This worked example follows a 64-residue minibinder against a bacterial transcriptional regulator of the MarR family.

Target sequence: MSRTPARLDTCNAFALRQATRHVSQLYEQHLAKAGLTGNQFSILGHLVTNGDLTMAQLAELLVMDRTTLVRALGPMKRDGLVVHRPREKGTRQLLLGLSDAGKARFQQALPHWAAAQAAFEARIGADAALAMRRQLLALTDSV

Starting binder sequence: DEKLWEKYKKKMVKTKTSEEFFSAFAKLYREIAAKGGSSPPEKAKLGKFFLETAELRRKRLRAQ

The two are predicted to dock like this:
Amino acid sequence: MSRTPARLDTCNAFALRQATRHVSQLYEQHLAKAGLTGNQFSILGHLVTNGDLTMAQLAELLVMDRTTLVRALGPMKRDGLVVHRPREKGTRQLLLGLSDAGKARFQQALPHWAAAQAAFEARIGADAALAMRRQLLALTDSV
Amino acid sequence: DEKLWEKYKKKMVKTKTSEEFFSAFAKLYREIAAKGGSSPPEKAKLGKFFLETAELRRKRLRAQ
């Protein structure tokens, strides 16, 4: 048997990157059953819970630069899941919102997302999952 | 069980963040699944419930 290669255990960025890859595989497996990626589910979810948003608002909520968000939205616009709407009738300011198709796709995806949540929490425990999520979300807050 | 759904509707409408909203929904899903309620009609009800509850929450937040 060859020696097992060592991991860089002390690097916080490496730990986050590896955790993201591992956890993302679980969620992508579930969300694919509704034809969504994790990013697409997150975009739809923010629009459902917040209503229509400007690009700047959505980018801030996702912790995503504008260029990355525009690229993520391209397929969703082509598939008719999201649309632009005027903020007020007759105004030039546009908001991004869900189409009826987008709402339907999100409805289909929700039980699969919830199953992924349950599977993750079955592995590490619900209390540990909550604590970890709260710490990770706090990392994106300004200090 | 209508009591369970109403309990979670009230809880979810009062959440401050989307994280709390989704977390409460995930707990509802787990309680329904534990009772053997993961059939396709029940999954469709979950999706509709989420959207309707999210709309109620947005309405509450606008009124503040």
């Amino acid at each position: 048997m060859s020696r097992t290669p060592a991991r860089l255990d002390t690097c916080n960025a490496f730990a986050l990157r590896q955790a993201t890859r591992h956890v993302s595989q679980l969620y992508e497996q579930h969300l694919a059953k509704a034809g969504l990626t994790g990013n697409q589910f997150s975009i739809l979810g923010h629009l459902v819970t917040n209503g229509d948003l400007t690009m700047a608002q959505l980018a801030e909520l996702l912790v995503m630069d504008r260029t990355t968000l525009v690229r993520a939205l391209g397929p969703m616009k082509r598939d008719g899941l999201v649309v632009h709407r005027p903020r007020e009738k007759g105004t030039r300011q546009l908001l991004l919102g869900l189409s009826d198709a987008g709402k339907a796709r999100f409805q289909q995806a929700l039980p699969h997302w919830a199953a992924a949540q349950a599977a993750f929490e079955a592995r590490i425990g619900a209390d540990a999952a909550l604590a970890m999520r709260r710490q990770l979300l706090a990392l994106t807050d300004s200090v | 069980d209508e009591k369970l759904w109403e309990k979670y509707k009230k809880k979810m409408v009062k959440t401050k963040t989307s994280e709390e909203f989704f977390s409460a929904f995930a707990k509802l899903y787990r309680e329904i699944a534990a009772k053997g309620g993961s059939s396709p009609p029940e999954k469709a009800k979950l999706g509709k419930f989420f959207l309707e509850t999210a709309e109620l929450r947005r309405k509450r937040l606008r009124a503040q």

No laboratory measurements were used: the structures and the binding effects described here are all computational predictions.

In the modelled complex, the binder's second and third helices lay against a largely helical face of the target. On helix 2, Phe22 and Phe25 sat against the target's Trp113, with Phe22 also reaching Phe41, Gly45, Thr49 and Phe106. Ala26 touched Trp113 and Gln117, and Tyr29 covered Pro111, Ala114 and Ala115. The helix also carried polar contacts: Ser18 hydrogen-bonded to Thr49, Glu19 paired with Arg133 and Arg134, and Arg30 paired with Glu121.

On helix 3, Phe50 met Val48, Thr49, Phe106 and Leu110, while Leu51 lay on Val48, Phe106 and Gln107. Ala54 touched Val48, and Arg58 hydrogen-bonded to that residue's backbone. Each design below is compared with the parent, meaning the best design so far.

**Design 1: Gly47Asp/Arg58His**

Engineered into the parent, Gly47Asp/Arg58His was predicted to loosen binding greatly, so the parent stayed. Binder Gly47 had only grazed the target's Gln107 and Leu110, whereas Arg58 had held the backbone of Val48 and covered Thr49 and Asn50. The model gave no reliable placement for the new pair. One inference is that a charged aspartate sat poorly beside greasy Leu110, but the two effects cannot be separated.

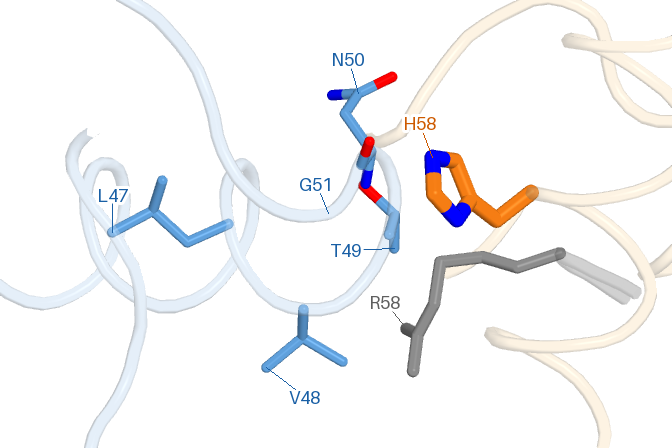
Arg58His near the target's Val48, Thr49 and Asn50, with the old side chain in gray, the new one in orange and the target's residues in blue. Throughout, dashed lines are the polar contacts of just the one model drawn; a bond that most other predictions lack is treated as absent in the text.

**Design 2: Phe25His/Lys43Val**

The predicted consequence of Phe25His/Lys43Val for complex formation was a loss, and neither substitution was kept. In the parent, Phe25 lay on the target's Leu110 and Trp113, and Lys43 on Pro111. No dependable pose emerged for the variant. Histidine is more polar than phenylalanine, which may have suited these greasy neighbors less well, though Lys43Val could also have contributed.

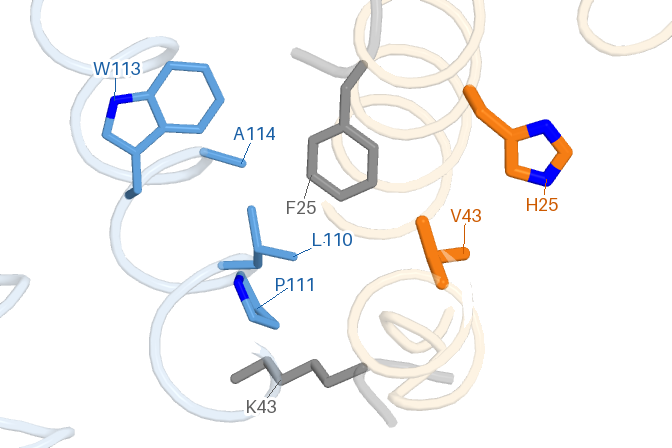
Phe25His and Lys43Val, laid onto the earlier design's pose, beside the target's Leu110, Pro111 and Trp113.

**Design 3: Phe50Thr/Arg58Trp**

The likely effect of Phe50Thr/Arg58Trp was much weaker binding, according to the prediction, and the parent was unchanged. Phe50 had spread over the target's Val48, Thr49, Phe106 and Leu110, while Arg58 held the Val48 backbone. The variant's position could not be modelled with confidence. Threonine is far smaller than phenylalanine, so lost greasy contact is a plausible cause, but Arg58Trp changed at the same time.

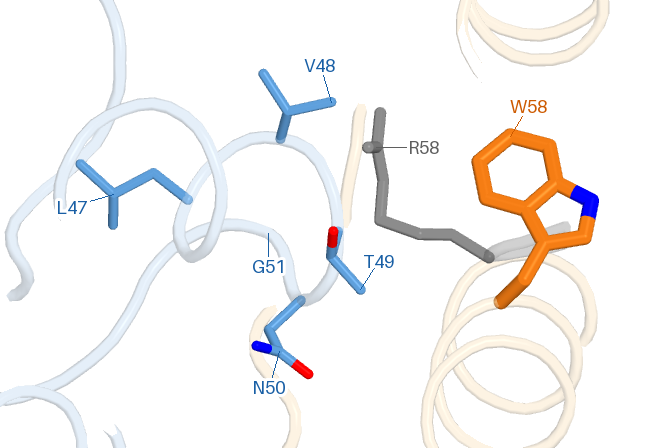
Arg58Trp near the target's Val48, Thr49 and Asn50.

**Design 4: Tyr29Trp/Lys48Asn**

Judged against the parent, the Tyr29Trp/Lys48Asn variant's predicted hold on the target was much firmer, and both substitutions were carried forward. Trp29 kept the contacts with Pro111 and Ala114 and exchanged Ala115 for Leu110. At position 48, a lysine that had only grazed Gln107 gave way to an asparagine hydrogen-bonded to it. Ser18 and Arg57 also gained hydrogen bonds, to Asn50 and to the backbone of Thr49. The new polar contacts probably helped, but the pair was not separated.

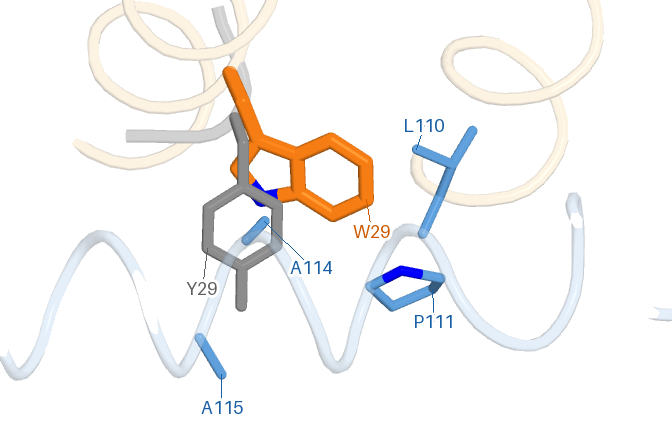
Tyr29Trp beside the target's Leu110, Pro111, Ala114 and Ala115.

**Design 5: Asn48Glu**

Scored against the target, variant Asn48Glu showed a predicted loss in affinity, so Asn48 remained. Glutamate merely brushed Gln107, without the hydrogen bond asparagine had made. The bonds from Ser18 to Asn50 and from Arg57 to the Thr49 backbone disappeared too, while Arg58 gained a contact with Gly51. The loss of polar contacts is a reasonable explanation.

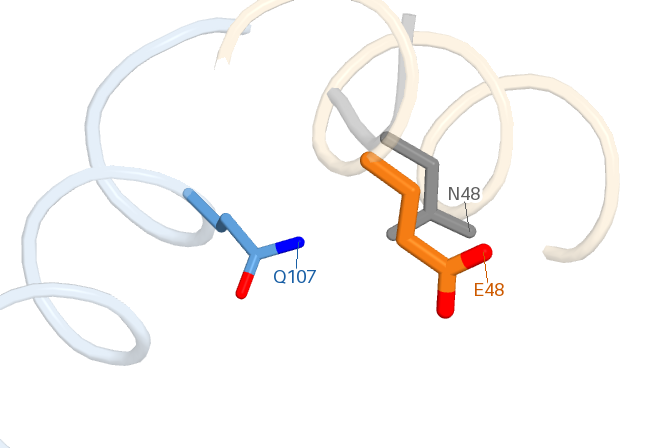
Asn48Glu beside the target's Gln107.

**Design 6: Trp29Met/Arg30Lys**

The Trp29Met/Arg30Lys variant was predicted to lose affinity, and the parent stayed in place. Lys30 preserved the salt bridge with the target's Glu121. Met29, by contrast, touched only Ala114, where Trp29 had also covered Leu110 and Pro111. Methionine is smaller and lacks an aromatic ring, so the reduced contact at position 29 may explain the result.

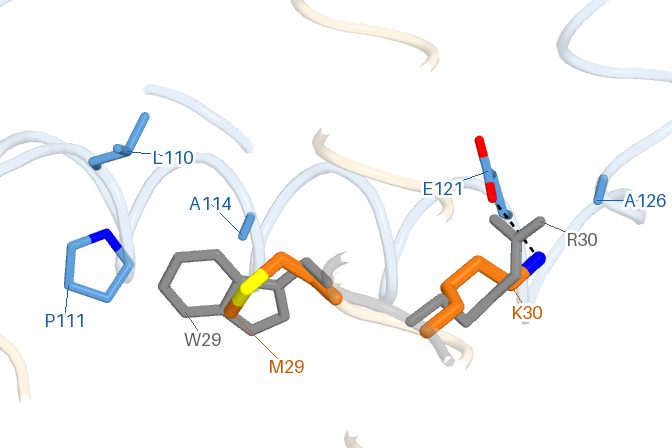
Trp29Met and Arg30Lys near the target's Leu110, Pro111, Ala114 and Glu121.

**Design 7: Ser18Gln/Arg58Tyr**

Engineered into the parent, Ser18Gln/Arg58Tyr was predicted to loosen binding greatly, and it was set aside. Gln18 still hydrogen-bonded to His46 and Thr49, and added the backbone of Gly45, but lost Asn50. Tyr58 touched Asn50 and Gly51 without arginine's hydrogen bond to the Val48 backbone. That missing bond may have mattered, although the two substitutions were tested together.

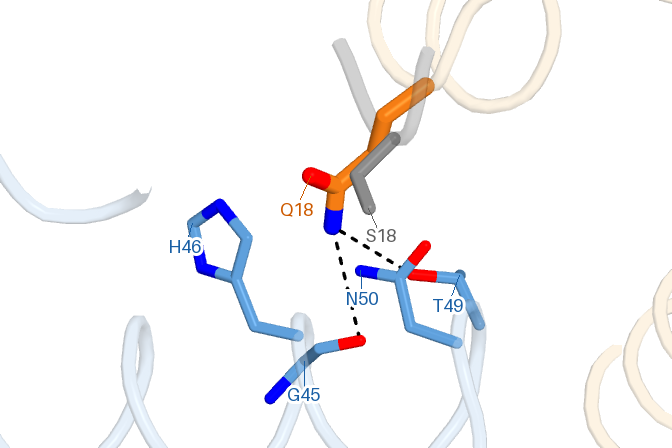
Ser18Gln beside the target's Gly45, His46, Thr49 and Asn50.

**Design 8: Ser18Gln/Glu19Tyr**

The predicted consequence of Ser18Gln/Glu19Tyr for complex formation was a large loss, leaving the parent as it was. Ser18 had been hydrogen-bonded to His46, Thr49 and Asn50, and Glu19 had paired with the target's Arg133. The variant had no trustworthy pose. Tyrosine cannot supply glutamate's negative charge opposite that arginine, a possible reason, but Ser18Gln may have shared in the loss.

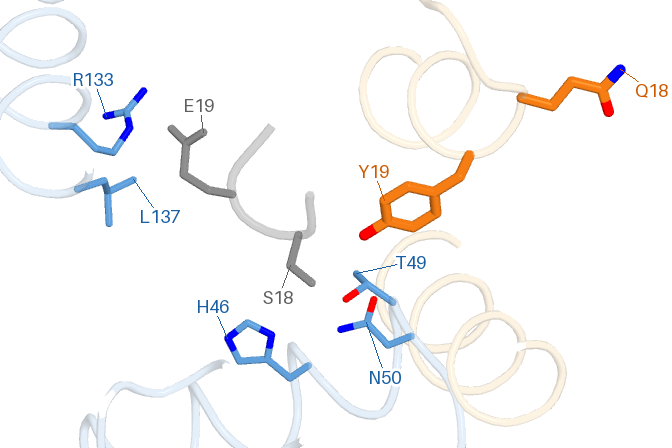
Ser18Gln and Glu19Tyr, laid onto the earlier design's pose, near the target's His46, Thr49, Asn50 and Arg133.

**Design 9: Phe21Met/Leu61Lys**

The likely effect of Phe21Met/Leu61Lys was stronger binding, by prediction, and the variant became the new parent. Met21 kept the contact with Thr49 that Phe21 had made, and position 61 had no steady contact before or after. Elsewhere, Trp29 exchanged Leu110 and Pro111 for Ala115 and Ala118, and Ser18 came to rest on Thr49. These contacts do not show which substitution helped, or why.

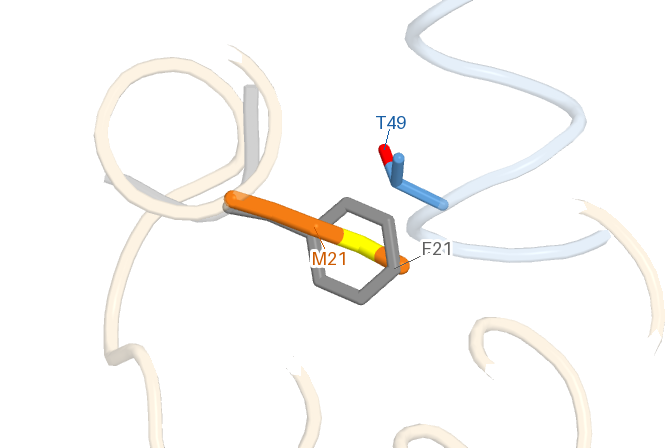
Phe21Met beside the target's Thr49.

**Design 10: Ala26Phe/Arg30Lys/Leu51Val**

Judged against the parent, the Ala26Phe/Arg30Lys/Leu51Val variant's predicted hold on the target was firmer, and all three substitutions were carried forward. Phe26 kept Ala26's contacts with Trp113 and Gln117 and added Ala114, Ala118 and Glu121. Lys30 kept its salt bridge with Glu121, while Val51 gave up Val48 but stayed on Phe106 and Gln107. The larger greasy surface at position 26 is the likeliest source of the gain, though this design alone could not prove it.

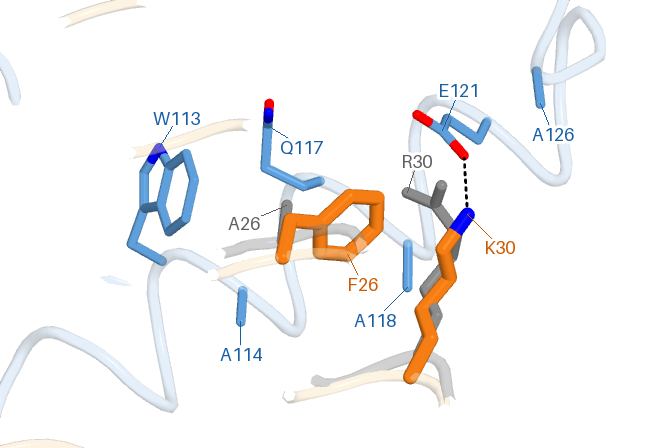
Ala26Phe and Arg30Lys near the target's Trp113, Ala114, Gln117, Ala118 and Glu121.

**Design 11: Trp29Tyr/Asn48Lys**

Scored against the target, variant Trp29Tyr/Asn48Lys showed no clear predicted change in affinity, and the parent was retained. Tyr29 touched only Ala114, losing Ala115 and Ala118, and Lys48 lost the hydrogen bond to Gln107. Meanwhile, Ser18 regained its bond to Asn50, Met21 its contact with Thr49, and Phe22 its contact with Gly45. Those gains may have offset the losses.

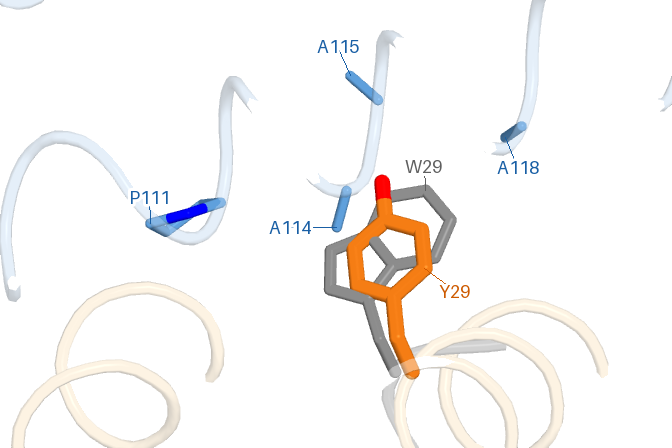
Trp29Tyr beside the target's Pro111, Ala114, Ala115 and Ala118.

**Design 12: Phe26Ala**

The Phe26Ala variant was predicted to lose much of its affinity, so Phe26 stayed. The phenylalanine had covered Trp113, Ala114, Gln117, Ala118 and Glu121; with alanine, the model no longer produced a reliable pose. Because this was the only substitution, the loss can be assigned to position 26 in this parent. Alanine's much smaller greasy surface is the probable reason.

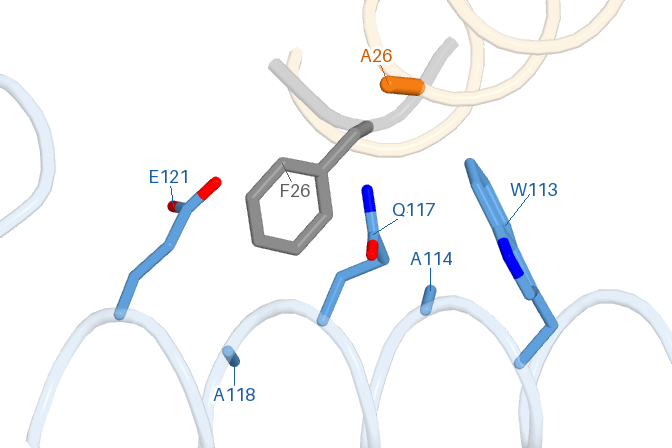
Phe26Ala beside the target's Trp113, Ala114, Gln117, Ala118 and Glu121.

**Design 13: Leu46His/Val51Ile**

Engineered into the parent, Leu46His/Val51Ile was predicted to loosen binding greatly, and neither substitution was kept. Leu46 had lightly touched Leu110, and Val51 had lain on Phe106 and Gln107. The variant's placement was too uncertain to interpret. Histidine brought polarity near a greasy leucine, while valine to isoleucine is a mild change; still, the contacts do not explain so large a loss.

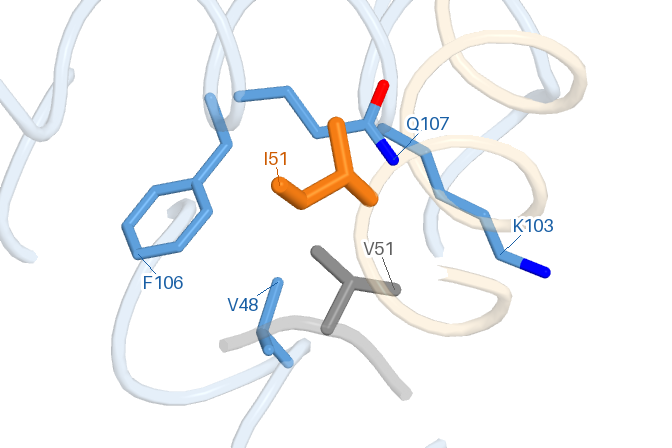
Val51Ile, laid onto the earlier design's pose, near the target's Val48, Lys103, Phe106 and Gln107.

**Design 14: Arg57Phe**

The predicted consequence of Arg57Phe for complex formation was a large loss, and Arg57 was retained. Arginine had only skimmed the target's Thr49, and phenylalanine made a fuller contact with the same residue. Swapping a charged side chain for a greasy one may have been unfavorable here, but the contacts alone do not account for the result.

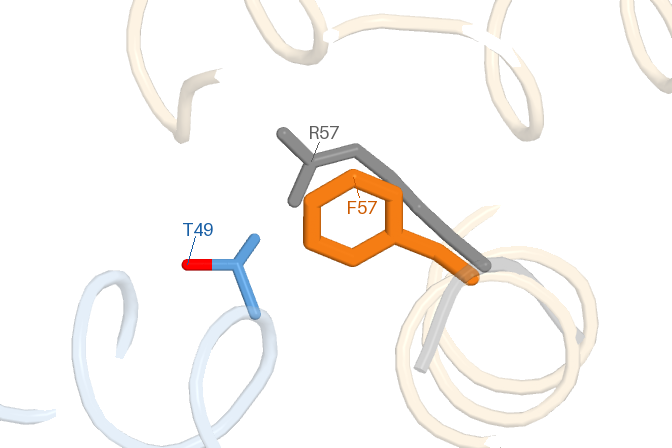
Arg57Phe beside the target's Thr49.

**Design 15: Phe26Tyr/Ala54Val**

The likely effect of Phe26Tyr/Ala54Val was much weaker binding, according to the prediction, so the parent stood. Tyr26 kept every contact of Phe26 and added hydrogen bonds to Glu121 and the Ala118 backbone. Val54 touched Thr49 as well as Val48. However, Ser18 lost its contacts with Thr49, and Phe22 lost Phe41. Those losses may have contributed, but they do not fully explain the size of the effect.

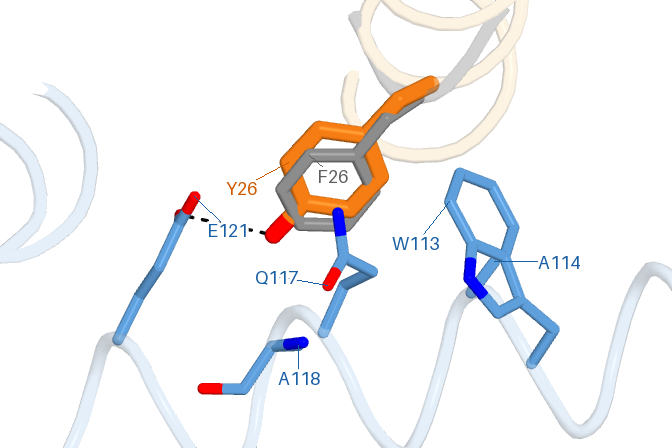
Phe26Tyr beside the target's Trp113, Ala114, Gln117, Ala118 and Glu121.

**Design 16: Phe26Arg/Leu46Phe**

Judged against the parent, the Phe26Arg/Leu46Phe variant's predicted hold on the target was much looser, and it was not adopted. Phe26 had its broad contact around Trp113, and Leu46 a faint one with Leu110. No convincing pose was found for the replacements. A charged arginine probably fitted the greasy surroundings of position 26 less well, though Leu46Phe remains a possible contributor.

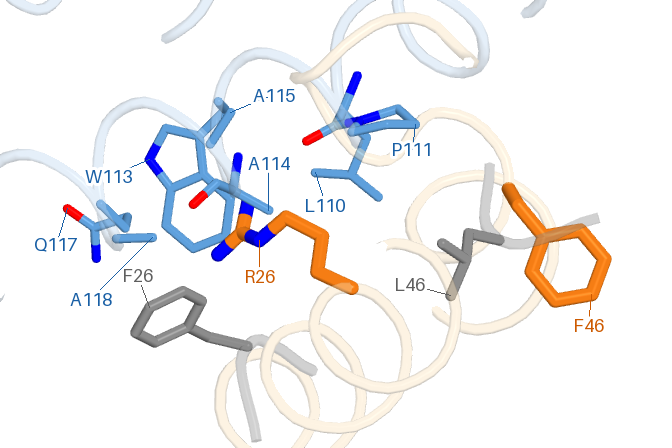
Phe26Arg and Leu46Phe, laid onto the earlier design's pose, near the target's Leu110, Trp113, Ala114 and Ala118.

**Design 17: Val51Asn/Ala54Leu**

Scored against the target, variant Val51Asn/Ala54Leu showed a large predicted loss in affinity, and the parent was unchanged. Val51 had rested on Phe106 and Gln107, and Ala54 on Val48. The altered helix could not be placed reliably. Polar asparagine may have been a poor partner for Phe106, but the bulkier Leu54 could equally have been responsible.

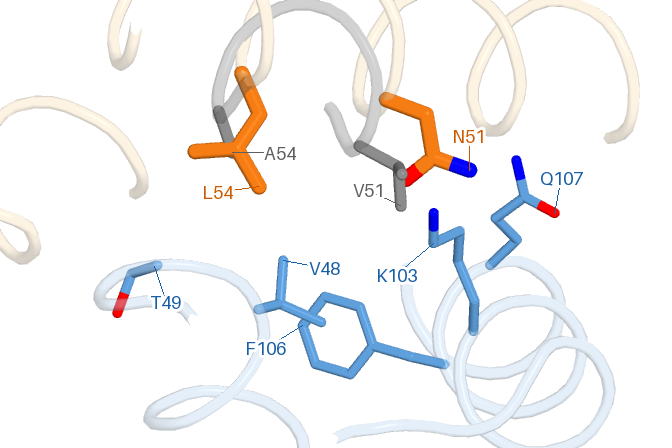
Val51Asn and Ala54Leu near the target's Val48, Thr49, Phe106 and Gln107.

**Design 18: Gly47Ala**

The Gly47Ala variant was predicted to gain affinity, and the substitution was carried into a new parent. Gly47 had barely met Gln107 and Leu110; Ala47 made a firmer contact with Gln107. Ser18 also gained hydrogen bonds to His46 and Asn50, while Trp29 lost Ala115 and Ala118. As a single substitution, the gain belongs to Gly47Ala, plausibly through alanine's small added greasy surface.

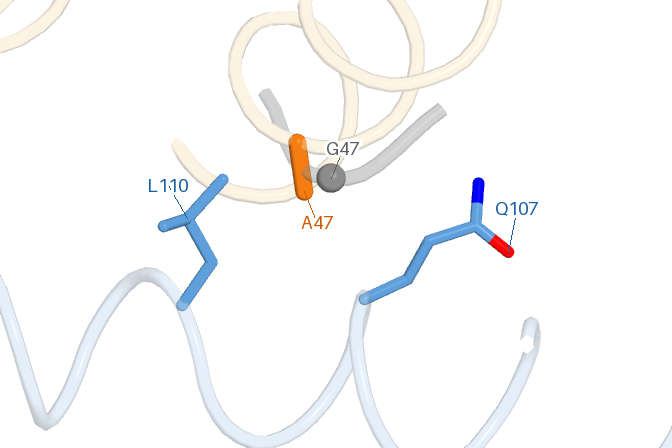
Gly47Ala beside the target's Gln107 and Leu110.

**Design 19: Phe22Tyr/Ala54Phe/Arg58His**

The Phe22Tyr/Ala54Phe/Arg58His variant was predicted to lose much of its affinity, and the parent was kept. Phe22 had been surrounded by Phe41, Gly45, Phe106, Leu110 and Trp113; Ala54 had touched Val48, and Arg58 had held that residue's backbone. No sound pose was obtained. Tyrosine's added hydroxyl may have been unwelcome among such greasy neighbors, but three simultaneous changes leave the cause open.

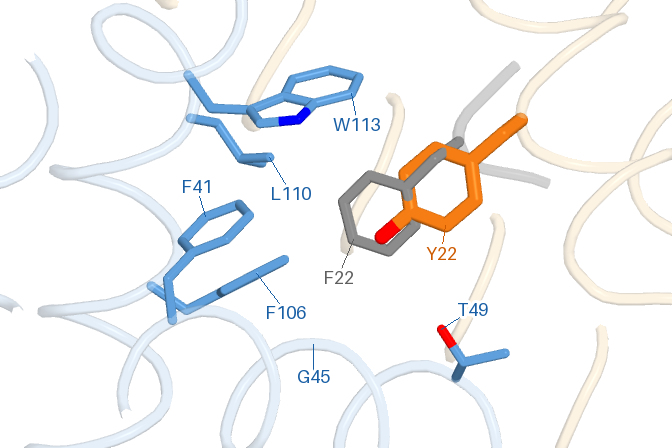
Phe22Tyr near the target's Phe41, Gly45, Phe106, Leu110 and Trp113.

**The final design**

The best design was the one formed by Gly47Ala. Relative to the start it carried Phe21Met, Ala26Phe, Tyr29Trp, Arg30Lys, Gly47Ala, Lys48Asn, Leu51Val and Leu61Lys, and its predicted binding was far stronger.

Final binder sequence: DEKLWEKYKKKMVKTKTSEEMFSAFFKLWKEIAAKGGSSPPEKAKLANFFVETAELRRKRKRAQ

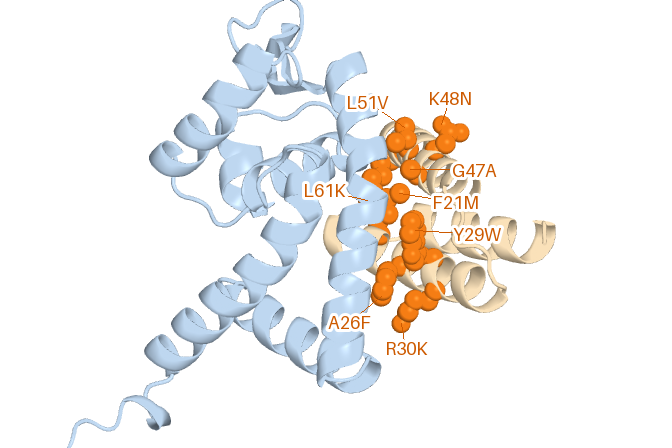
The whole final complex, with the target in pale blue, the binder in pale orange and the side chains that differ from the start as orange spheres.

**What this target wants from a binder**

The predictions favored a greasy, aromatic-rich helix 2 against the target's Phe106, Leu110 and Trp113. Phe26 had the clearest support, since cutting it back to alanine alone was costly; tyrosine and arginine also fared badly there, but alongside other changes. Phe22 and Phe25 on helix 2, and Phe50 on helix 3, appeared best left as phenylalanine, though their replacements were never tested alone. At position 29 an aromatic side chain looked preferable to methionine, with tryptophan and tyrosine less clearly separated.

On helix 3, small residues suited the closest positions. Alanine beat glycine at 47, and every larger residue tried at 54 accompanied a large loss, always with another substitution. Valine served at 51, where isoleucine and asparagine appeared only in losing combinations.

Polar contacts framed this core. Asparagine at 48 was better than glutamate, although lysine was tolerated in one pairing. Arginine was clearly favored over phenylalanine at 57, and no replacement for Arg58 succeeded, though none was isolated. Ser18 and Glu19 likewise seemed worth keeping, while either arginine or lysine at 30 could pair with Glu121. The predictions therefore advise against shrinking the aromatic contacts, placing charge among them, crowding position 54, or giving up the polar contacts at the edge.